# Designing a minibinder for an HPr family phosphocarrier protein

The target is an HPr family phosphocarrier protein from Actinomycetes.

Target sequence: PPTCPGGQDDHVPAPGETATRTDSAGETAHATVTLRNPLGLHARPAALLSRAVAELGVPVTIDGVNAASVLELMRLGATGGRELTVAAHGPGAQAAVRAVVAQVAEGFGEA

Starting binder sequence: SSEEEYKKDLKKLEKMKELSKKYKPYLDEDIGEFLINQIEKEIKSKKYKKLFEEDKKLKEIYKAIFRFFLDTFKLSDEEKDKIFNEVFN

Predicted starting complex, target first:
């Protein structure tokens, strides 16, 4: 029994995600996700998130700041319940945004 | 002066690198090593050097990061507190 429809809607964004597609060099993506951590984006989740972004090899921003920067992430002062905007541009942008959204949604083992 | 404060911040990172060689971590060592290497890169960048001069919140963030890194080591709470106080007064 197929649980995944074929073809036309094979782009499956997370809730709140908006994706636009251009050629691979001009690919862009953005989505929103709610930070679940009661203590917010403190040192541990910021480090985990920045490492995940660095491993992607695609530039990603969260609320306009470089998500590969621990200092910038913590400087956001994001608390639990805050909606974050994840964005990326360039090859692999959609996959990168989806990966970051999934990690934030999982709550870093703290939610 | 801001240059003197920057040099002090760099010395704090060098102290943590020394501790990393001396003590065995028991928390997630990979994230601890990533963190100190990443903070070094950020502090040495032109952008963040200027921000450290102007932003007291970044100084508190740096302390919090340093405290988290200490917590990855197999040290007693008393030893961690002693090291933290020696570095930050």
């Amino acid at each position: 029994p197929p649980t995944c429809p074929g073809g036309q809607d094979d782009h499956v964004p997370a809730p709140g995600e908006t994706a636009t597609r251009t050629d691979s060099a001009g690919e862009t993506a953005h989505a929103t996700v709610t930070l679940r951590n009661p203590l917010g984006l403190h040192a541990r989740p910021a480090a985990l998130l920045s490492r995940a972004v660095a491993e992607l090899g695609v530039p990603v921003t969260i609320d306009g700041v470089n998500a590969a920067s621990v200092l910038e992430l913590m400087r956001l002062g994001a608390t639990g319940g805050r909606e974050l905007t994840v964005a990326a541009h360039g090859p692999g942008a959609q996959a990168a945004v989806r990966a970051v959204v999934a990690q934030v949604a999982e709550g870093f083992g703290e939610a | 002066s801001s240059e003197e404060e920057y040099k002090k911040d760099l010395k704090k990172l060098e102290k943590m690198k020394e501790l990393s060689k001396k003590y065995k971590p028991y928390l997630d060592e990979d994230i601890g090593e990533f963190l100190i290497n990443q903070i070094e890169k950020e502090i040495k960048s032109k952008k963040y050097k200027k921000l450290f001069e102007e932003d007291k919140k970044l100084k508190e963030i740096y302390k919090a990061i340093f405290r988290f890194f200490l917590d990855t080591f197999k040290l007693s709470d008393e030893e961690k507190d002693k090291i933290f106080n020696e570095v930050f007064n």

Every structure and every effect on binding described here is computed, not measured.

## Trial 1

What happens with binder mutations Phe34 to Asp, Gln38 to Trp and Ile65 to Val?

Result: Predicted affinity decreases sharply, and no reliable complex emerges. In the binder's second helix, Phe34 originally rests against target Ser50 and Arg51, while Gln38 hydrogen-bonds to the backbone of target Ala68. Ile65, in the third helix, meets target Met74. Disturbing any of these could be responsible. The starting binder remains the best design so far, since only improvements are carried forward.

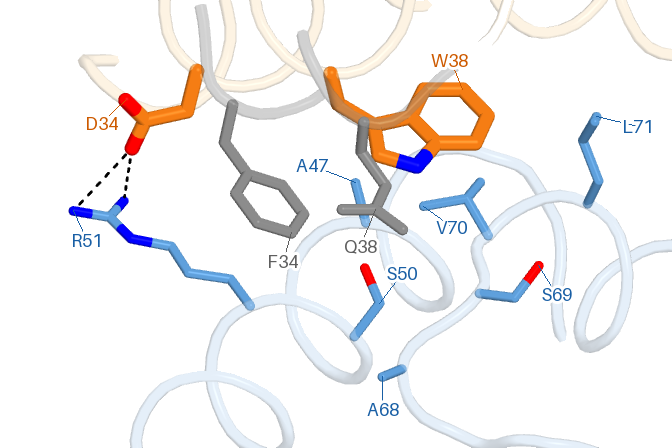
Gln38 to Trp and Phe34 to Asp, with old side chains gray, new ones orange, and target residues including Ser50, Arg51 and Ala68 blue. Here and below, any dashes link polar atoms that lie close in one sampled model; the description keeps to bonds found in a majority of the models.

## Trial 2

How does the third helix respond to Leu58 to Val, Ile65 to Leu and Phe68 to Tyr?

Result: The set is predicted to be tolerated, without gain, and is not kept. The shorter Val58 retains target Leu71 but loses Arg75. Leu65 adds target Ala43 and Val70, and Tyr68 adds target Ala47, while binder Ile39 loses its packing. Gains and losses from these conservative swaps may cancel.

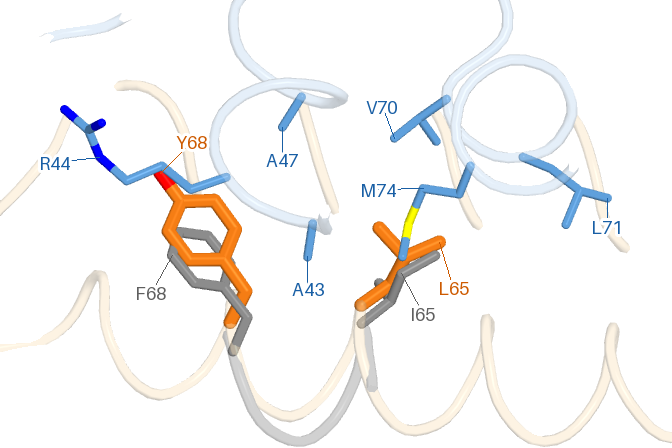
Ile65 to Leu and Phe68 to Tyr, near target Ala43, Arg44 and Met74.

## Trial 3

What follows from Leu35 to Phe and Leu58 to Gln?

Result: This is a much poorer predicted binder. Phe35, in the second helix, reaches target Ala47 as well as Val70. However, Gln58 only grazes target Arg75, whereas leucine lay against both it and Leu71. Lost hydrophobic packing or crowding by the ring could explain the decline.

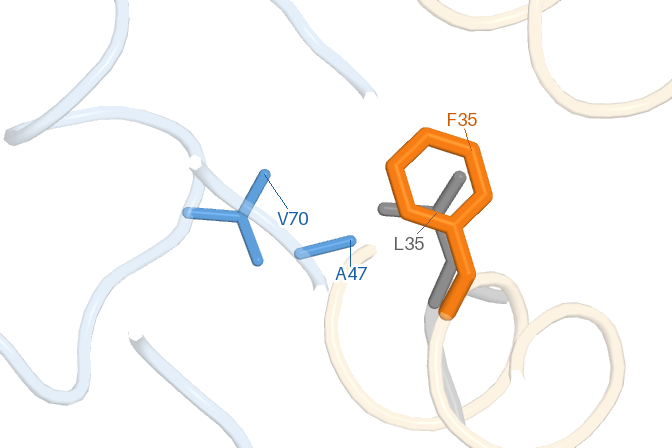
Leu35 to Phe, beside target Ala47 and Val70.

## Trial 4

What is the effect of Asp30 to Ser and Glu42 to Gln, both in the second helix?

Result: Predicted affinity increases, making this the best design so far. Ser30 hydrogen-bonds to target Arg51, which also gains a salt bridge from binder Asp28. Gln42 stays against target Leu71 but gives up glutamate's hydrogen bonds, while binder Gln38 gains one to the backbone of target Val70. Rearranged polar contacts may outweigh some lost packing, though neither mutation is tested alone.

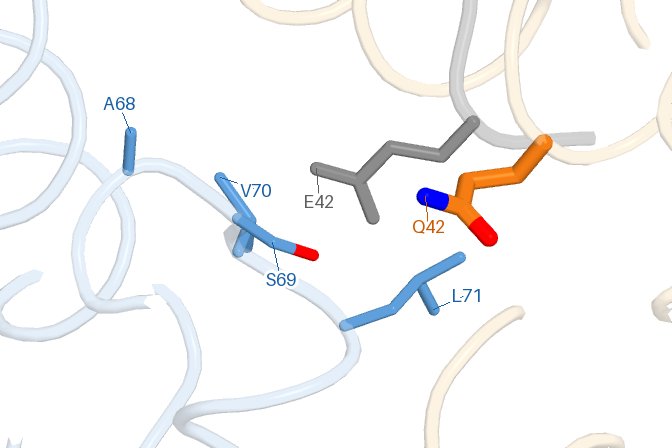
Glu42 to Gln, beside target Ser69, Val70 and Leu71.

## Trial 5

How does the binder fare with Ile31 to Val, Phe34 to Arg and Asp55 to Asn?

Result: The combination is predicted to be very damaging, and the binder's placement becomes uncertain. Ile31 and Phe34 both sit against target Arg51 beforehand, so an incoming arginine may be repelled. Neutral Asn55 also cannot preserve the third helix's salt bridge to target Arg75.

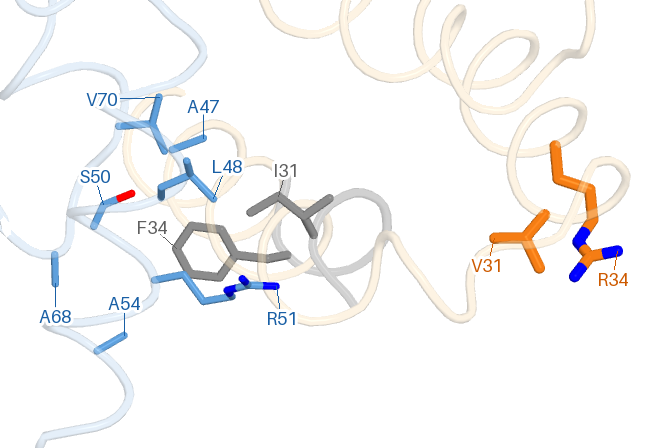
Phe34 to Arg and Ile31 to Val, overlaid on the earlier pose near target Ala47, Ser50 and Arg51.

## Trial 6

What do Leu35 to Pro and Asp55 to Glu do?

Result: Predicted affinity is far lower, with no dependable bound structure. Leu35 only brushes target Ala47 and Val70 here, but proline lacks the backbone hydrogen that a helix needs and may distort it. Glu55 preserves the charge that pairs with target Arg75, making it the less likely cause.

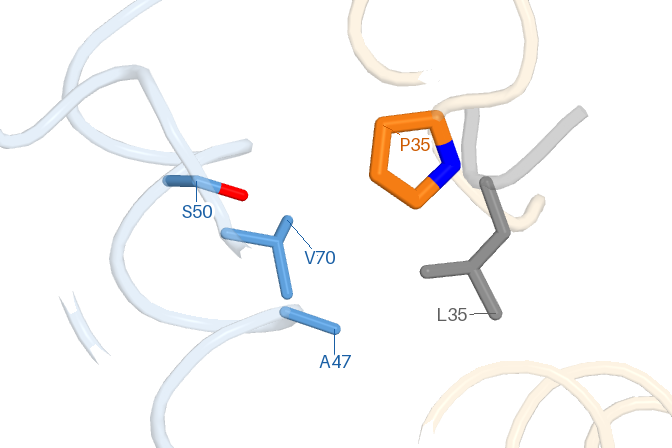
Leu35 to Pro, near target Ala47, Ser50 and Val70.

## Trial 7

What comes of Ser30 to Leu, Phe34 to Asp and Gln38 to Tyr?

Result: The modelled interaction gets much weaker, and its geometry is unresolved. Leucine cannot reproduce serine's hydrogen bond to target Arg51, aspartate lacks phenylalanine's broad packing surface, and tyrosine may be too bulky where glutamine meets the target backbone.

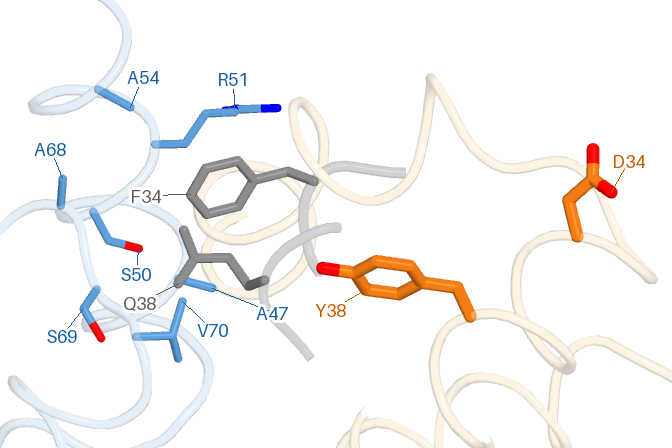
Phe34 to Asp and Gln38 to Tyr, overlaid on the earlier pose near target Ser50, Arg51 and Ala68.

## Trial 8

How do Ser30 to Asp, Gln38 to Asn and Asp55 to Glu affect the design?

Result: Together they are predicted to be advantageous, and all are kept. The shorter Asn38 still hydrogen-bonds to the backbone of target Ala68 and Val70, and Glu55 maintains the bridge to target Arg75. The restored Asp30 loses serine's bond to target Arg51. Elsewhere, binder Leu35, Ile39 and Lys47 gain contacts with target Val70, Leu71 and Glu72, respectively, suggesting a closer overall fit.

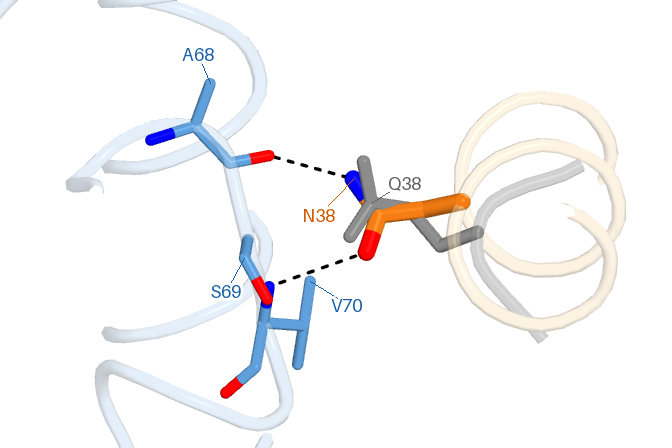
Gln38 to Asn, beside target Ala68, Ser69 and Val70.

## Trial 9

What changes with Phe34 to Tyr and Asn38 to Asp?

Result: Predicted affinity decreases greatly. Tyr34 adds hydrogen bonds to target Ser50 and Ala68, but Asp38 retains only the bond to target Val70's backbone. Aspartate lacks asparagine's donor group, and burying its charge, or the tyrosine hydroxyl, may cost more than the new bonds repay.

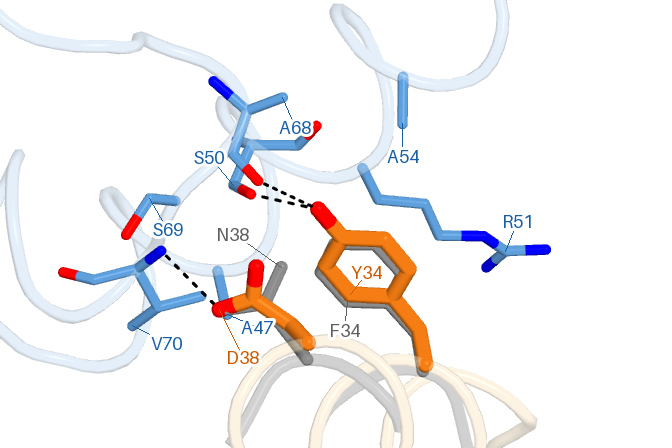
Phe34 to Tyr and Asn38 to Asp, near target Ser50, Ala68 and Val70.

## Trial 10

What happens after Leu35 to Ala and Glu55 to Gly?

Result: Predicted affinity is essentially unchanged, so neither is adopted. Ala35 loses most of leucine's contact with target Ala47 and Val70, and Gly55 drops the bridge to target Arg75. New salt bridges from binder Glu29 and Asp30 to target Arg44 and Arg51 may compensate. Neither replaced side chain appears indispensable.

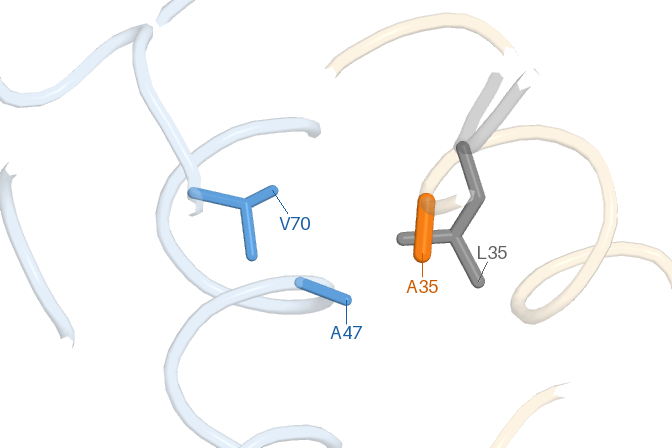
Leu35 to Ala, beside target Ala47 and Val70.

## Trial 11

How does the design respond to Ile31 to Asp and Asn38 to Glu?

Result: It becomes a far poorer predicted binder, without a convincing docked position. Asp31 puts charge where isoleucine covered target Ala47 and Arg51. Glu38 is longer than asparagine and cannot donate a hydrogen bond to the target backbone. Both plausibly contribute.

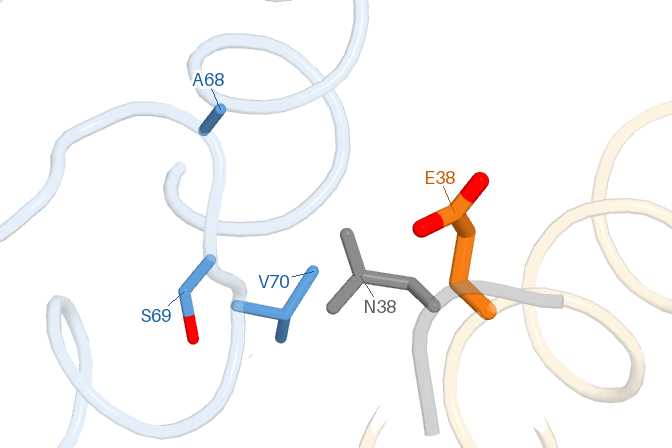
Asn38 to Glu, near target Ala68, Ser69 and Val70.

## Trial 12

What is the effect of Glu29 to Ser and Lys74 to Asp, both in binder loops?

Result: The modelled interaction gets stronger, and both mutations are carried forward. Neither position holds a steady target contact before or after, so direct contacts do not explain the gain. The effect may be indirect: binder Asp30 now bridges to target Arg51, Gln42 hydrogen-bonds to target Glu72, and the backbone of binder Leu51 bonds to target Arg75.

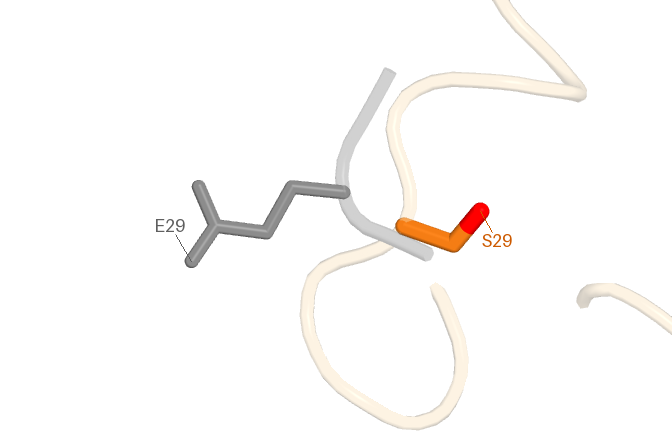
Glu29 to Ser, with no target residue near enough to show.

## Trial 13

What follows from Phe34 to Arg and Ile61 to Val?

Result: Predicted affinity is much lower, and the binder cannot be placed reliably. Arginine again brings positive charge toward target Arg51. In the third helix, valine shortens a side chain that lay against target Met74 and Arg75, possibly loosening that patch too.

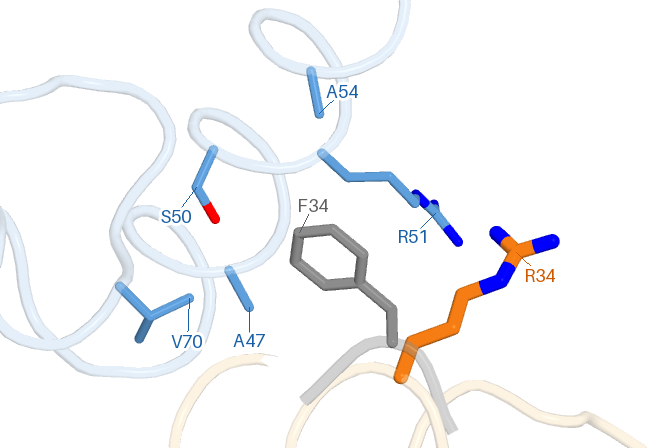
Phe34 to Arg, overlaid on the earlier pose near target Ser50 and Arg51.

## Trial 14

What do Ile31 to Asp, Asn38 to Gln and Gln42 to Met produce?

Result: The set is predicted to be strongly damaging. Asp31 trades hydrophobic packing for a salt bridge with target Arg51. Gln38 preserves the backbone bonds, while Met42 still touches target Leu71 but loses the hydrogen bonds to Ser69 and Glu72. Positions 31 and 42 therefore seem the likelier causes.

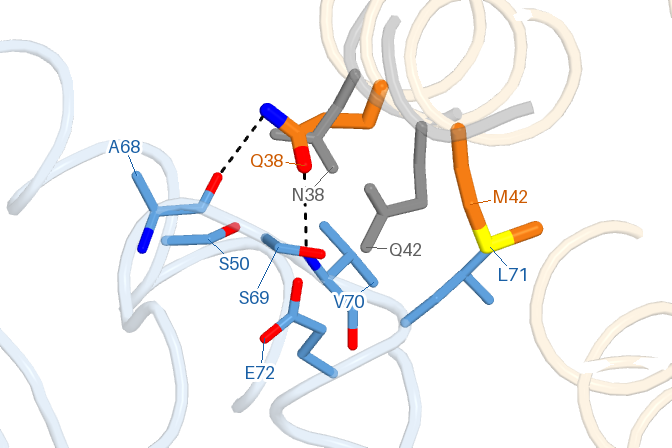
Asn38 to Gln and Gln42 to Met, near target Ala68, Ser69, Leu71 and Glu72.

## Trial 15

How does the binder fare with Gln42 to Asn and Phe68 to Glu?

Result: The modelled interaction gets far weaker, leaving no trustworthy arrangement. Asn42 may be too short to reach target Ser69 and Glu72. Glu68 removes the ring that rested on target Ala43 and Arg44, and a charge complementary to that arginine does not rescue the pair.

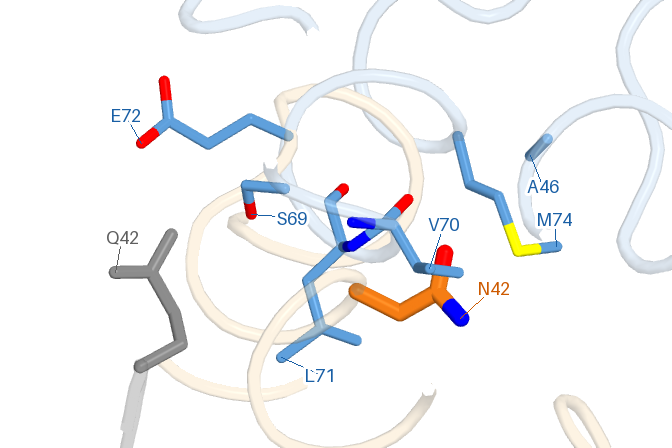
Gln42 to Asn, overlaid on the earlier pose near target Ser69, Leu71 and Glu72.

## Trial 16

What comes of Ile31 to Trp and Phe68 to Gln?

Result: Predicted affinity decreases steeply. Despite its size, Trp31 keeps only target Ala47 and loses Arg51, while Gln68 scarcely reaches target Ala43 and Arg44. Thinner packing from both helices probably accounts for the loss.

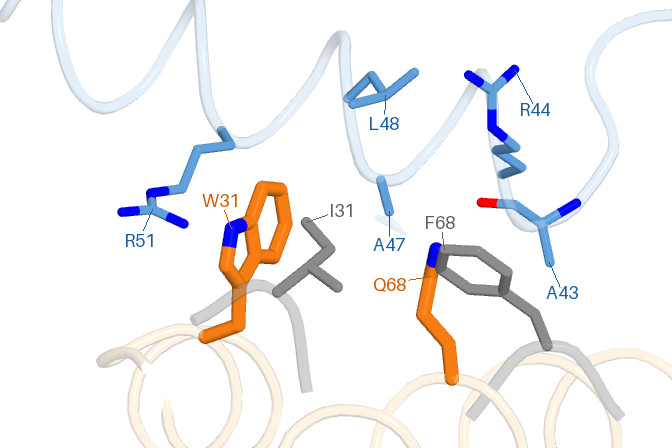
Ile31 to Trp and Phe68 to Gln, near target Ala43, Arg44, Ala47 and Arg51.

## Trial 17

What happens with Leu35 to His, Tyr48 to Arg and Tyr62 to His?

Result: This variant is a much poorer predicted binder, with no clear binding geometry. Leu35 had covered target Ala47 and Val70, and third-helix Tyr62 had covered target Leu71. The more polar histidines may suit these nonpolar surfaces badly. Binder loop residue Tyr48 had little target contact, though adding charge there could also matter.

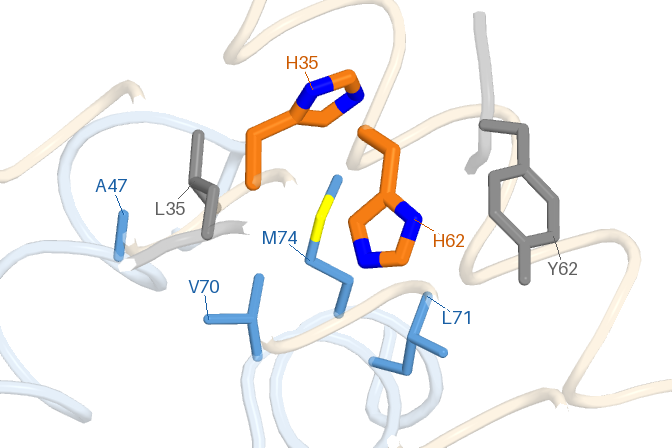
Leu35 to His and Tyr62 to His, overlaid on the earlier pose near target Ala47, Val70 and Leu71.

## Trial 18

How do Ile31 to Leu and Phe52 to Tyr affect the design?

Result: Predicted affinity is far lower. Leu31 retains isoleucine's contacts and adds target Leu48. In the binder loop, however, Tyr52 loses phenylalanine's hold on target Leu71, Glu72 and Arg75, and neighbouring Leu51 loses its backbone hydrogen bond. The added hydroxyl may displace the loop, although its effect is not isolated.

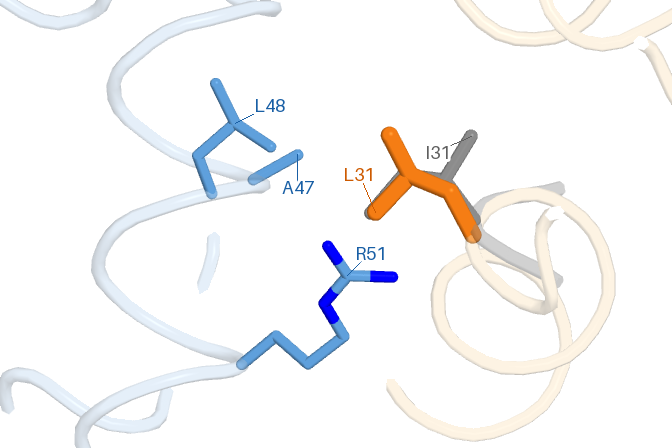
Ile31 to Leu, beside target Ala47, Leu48 and Arg51.

## Trial 19

What changes with Gln42 to Ile and Ile61 to Leu?

Result: The pair is predicted to be severely damaging, and the complex is poorly defined. Isoleucine cannot supply glutamine's hydrogen bonds to target Ser69 and Glu72. Leu61 remains hydrophobic, but its different branching may fit target Met74 and Arg75 less well.

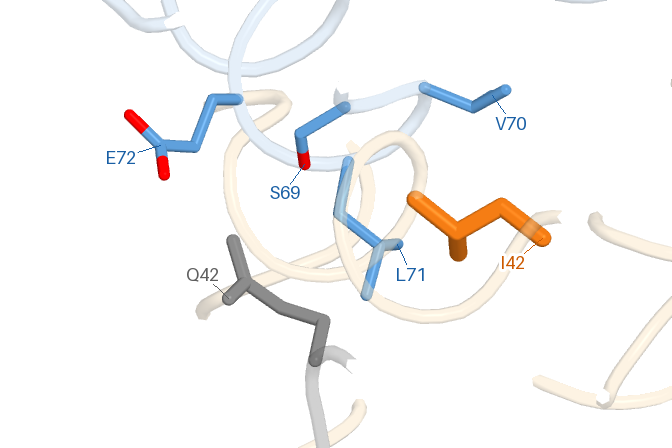
Gln42 to Ile, overlaid on the earlier pose near target Ser69, Leu71 and Glu72.

## What the target wants from a binder

The best design overall comes from trial 12 and is a far better predicted binder than the start. It carries Glu29 to Ser, Gln38 to Asn, Glu42 to Gln, Asp55 to Glu and Lys74 to Asp.

Final binder sequence: SSEEEYKKDLKKLEKMKELSKKYKPYLDSDIGEFLINNIEKQIKSKKYKKLFEEEKKLKEIYKAIFRFFLDTFDLSDEEKDKIFNEVFN

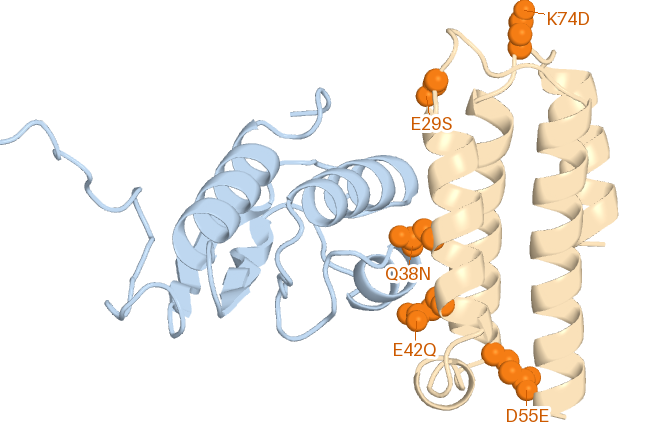
The final complex, with the target pale blue, the binder pale orange and side chains that differ from the start as orange spheres.

Because mutations always come in groups, preferences at single positions are inferences. The predictions favor a hydrophobic face: Ile31 and Phe34 against target Ala47, Ser50 and Arg51; Phe52 and Tyr62 against target Leu71; Ile61 and Ile65 against target Met74; and an aromatic ring at 68 against target Ala43 and Arg44.

They also favor neutral amides, with Asn or Gln at 38 bonding to the backbone of target Ala68 and Val70, and Gln42 reaching target Ser69 and Glu72. Asp30 offers a charged partner for target Arg51. Binder positions 35 and 55 tolerate being shortened together, and 58, 65 and 68 accept a set of conservative swaps.

The predictions argue against charge at binder positions 31, 34 and 38, large rings at 38, nonpolar side chains at 42, nonaromatic polar ones at 68, tyrosine at 52 and proline within the second helix.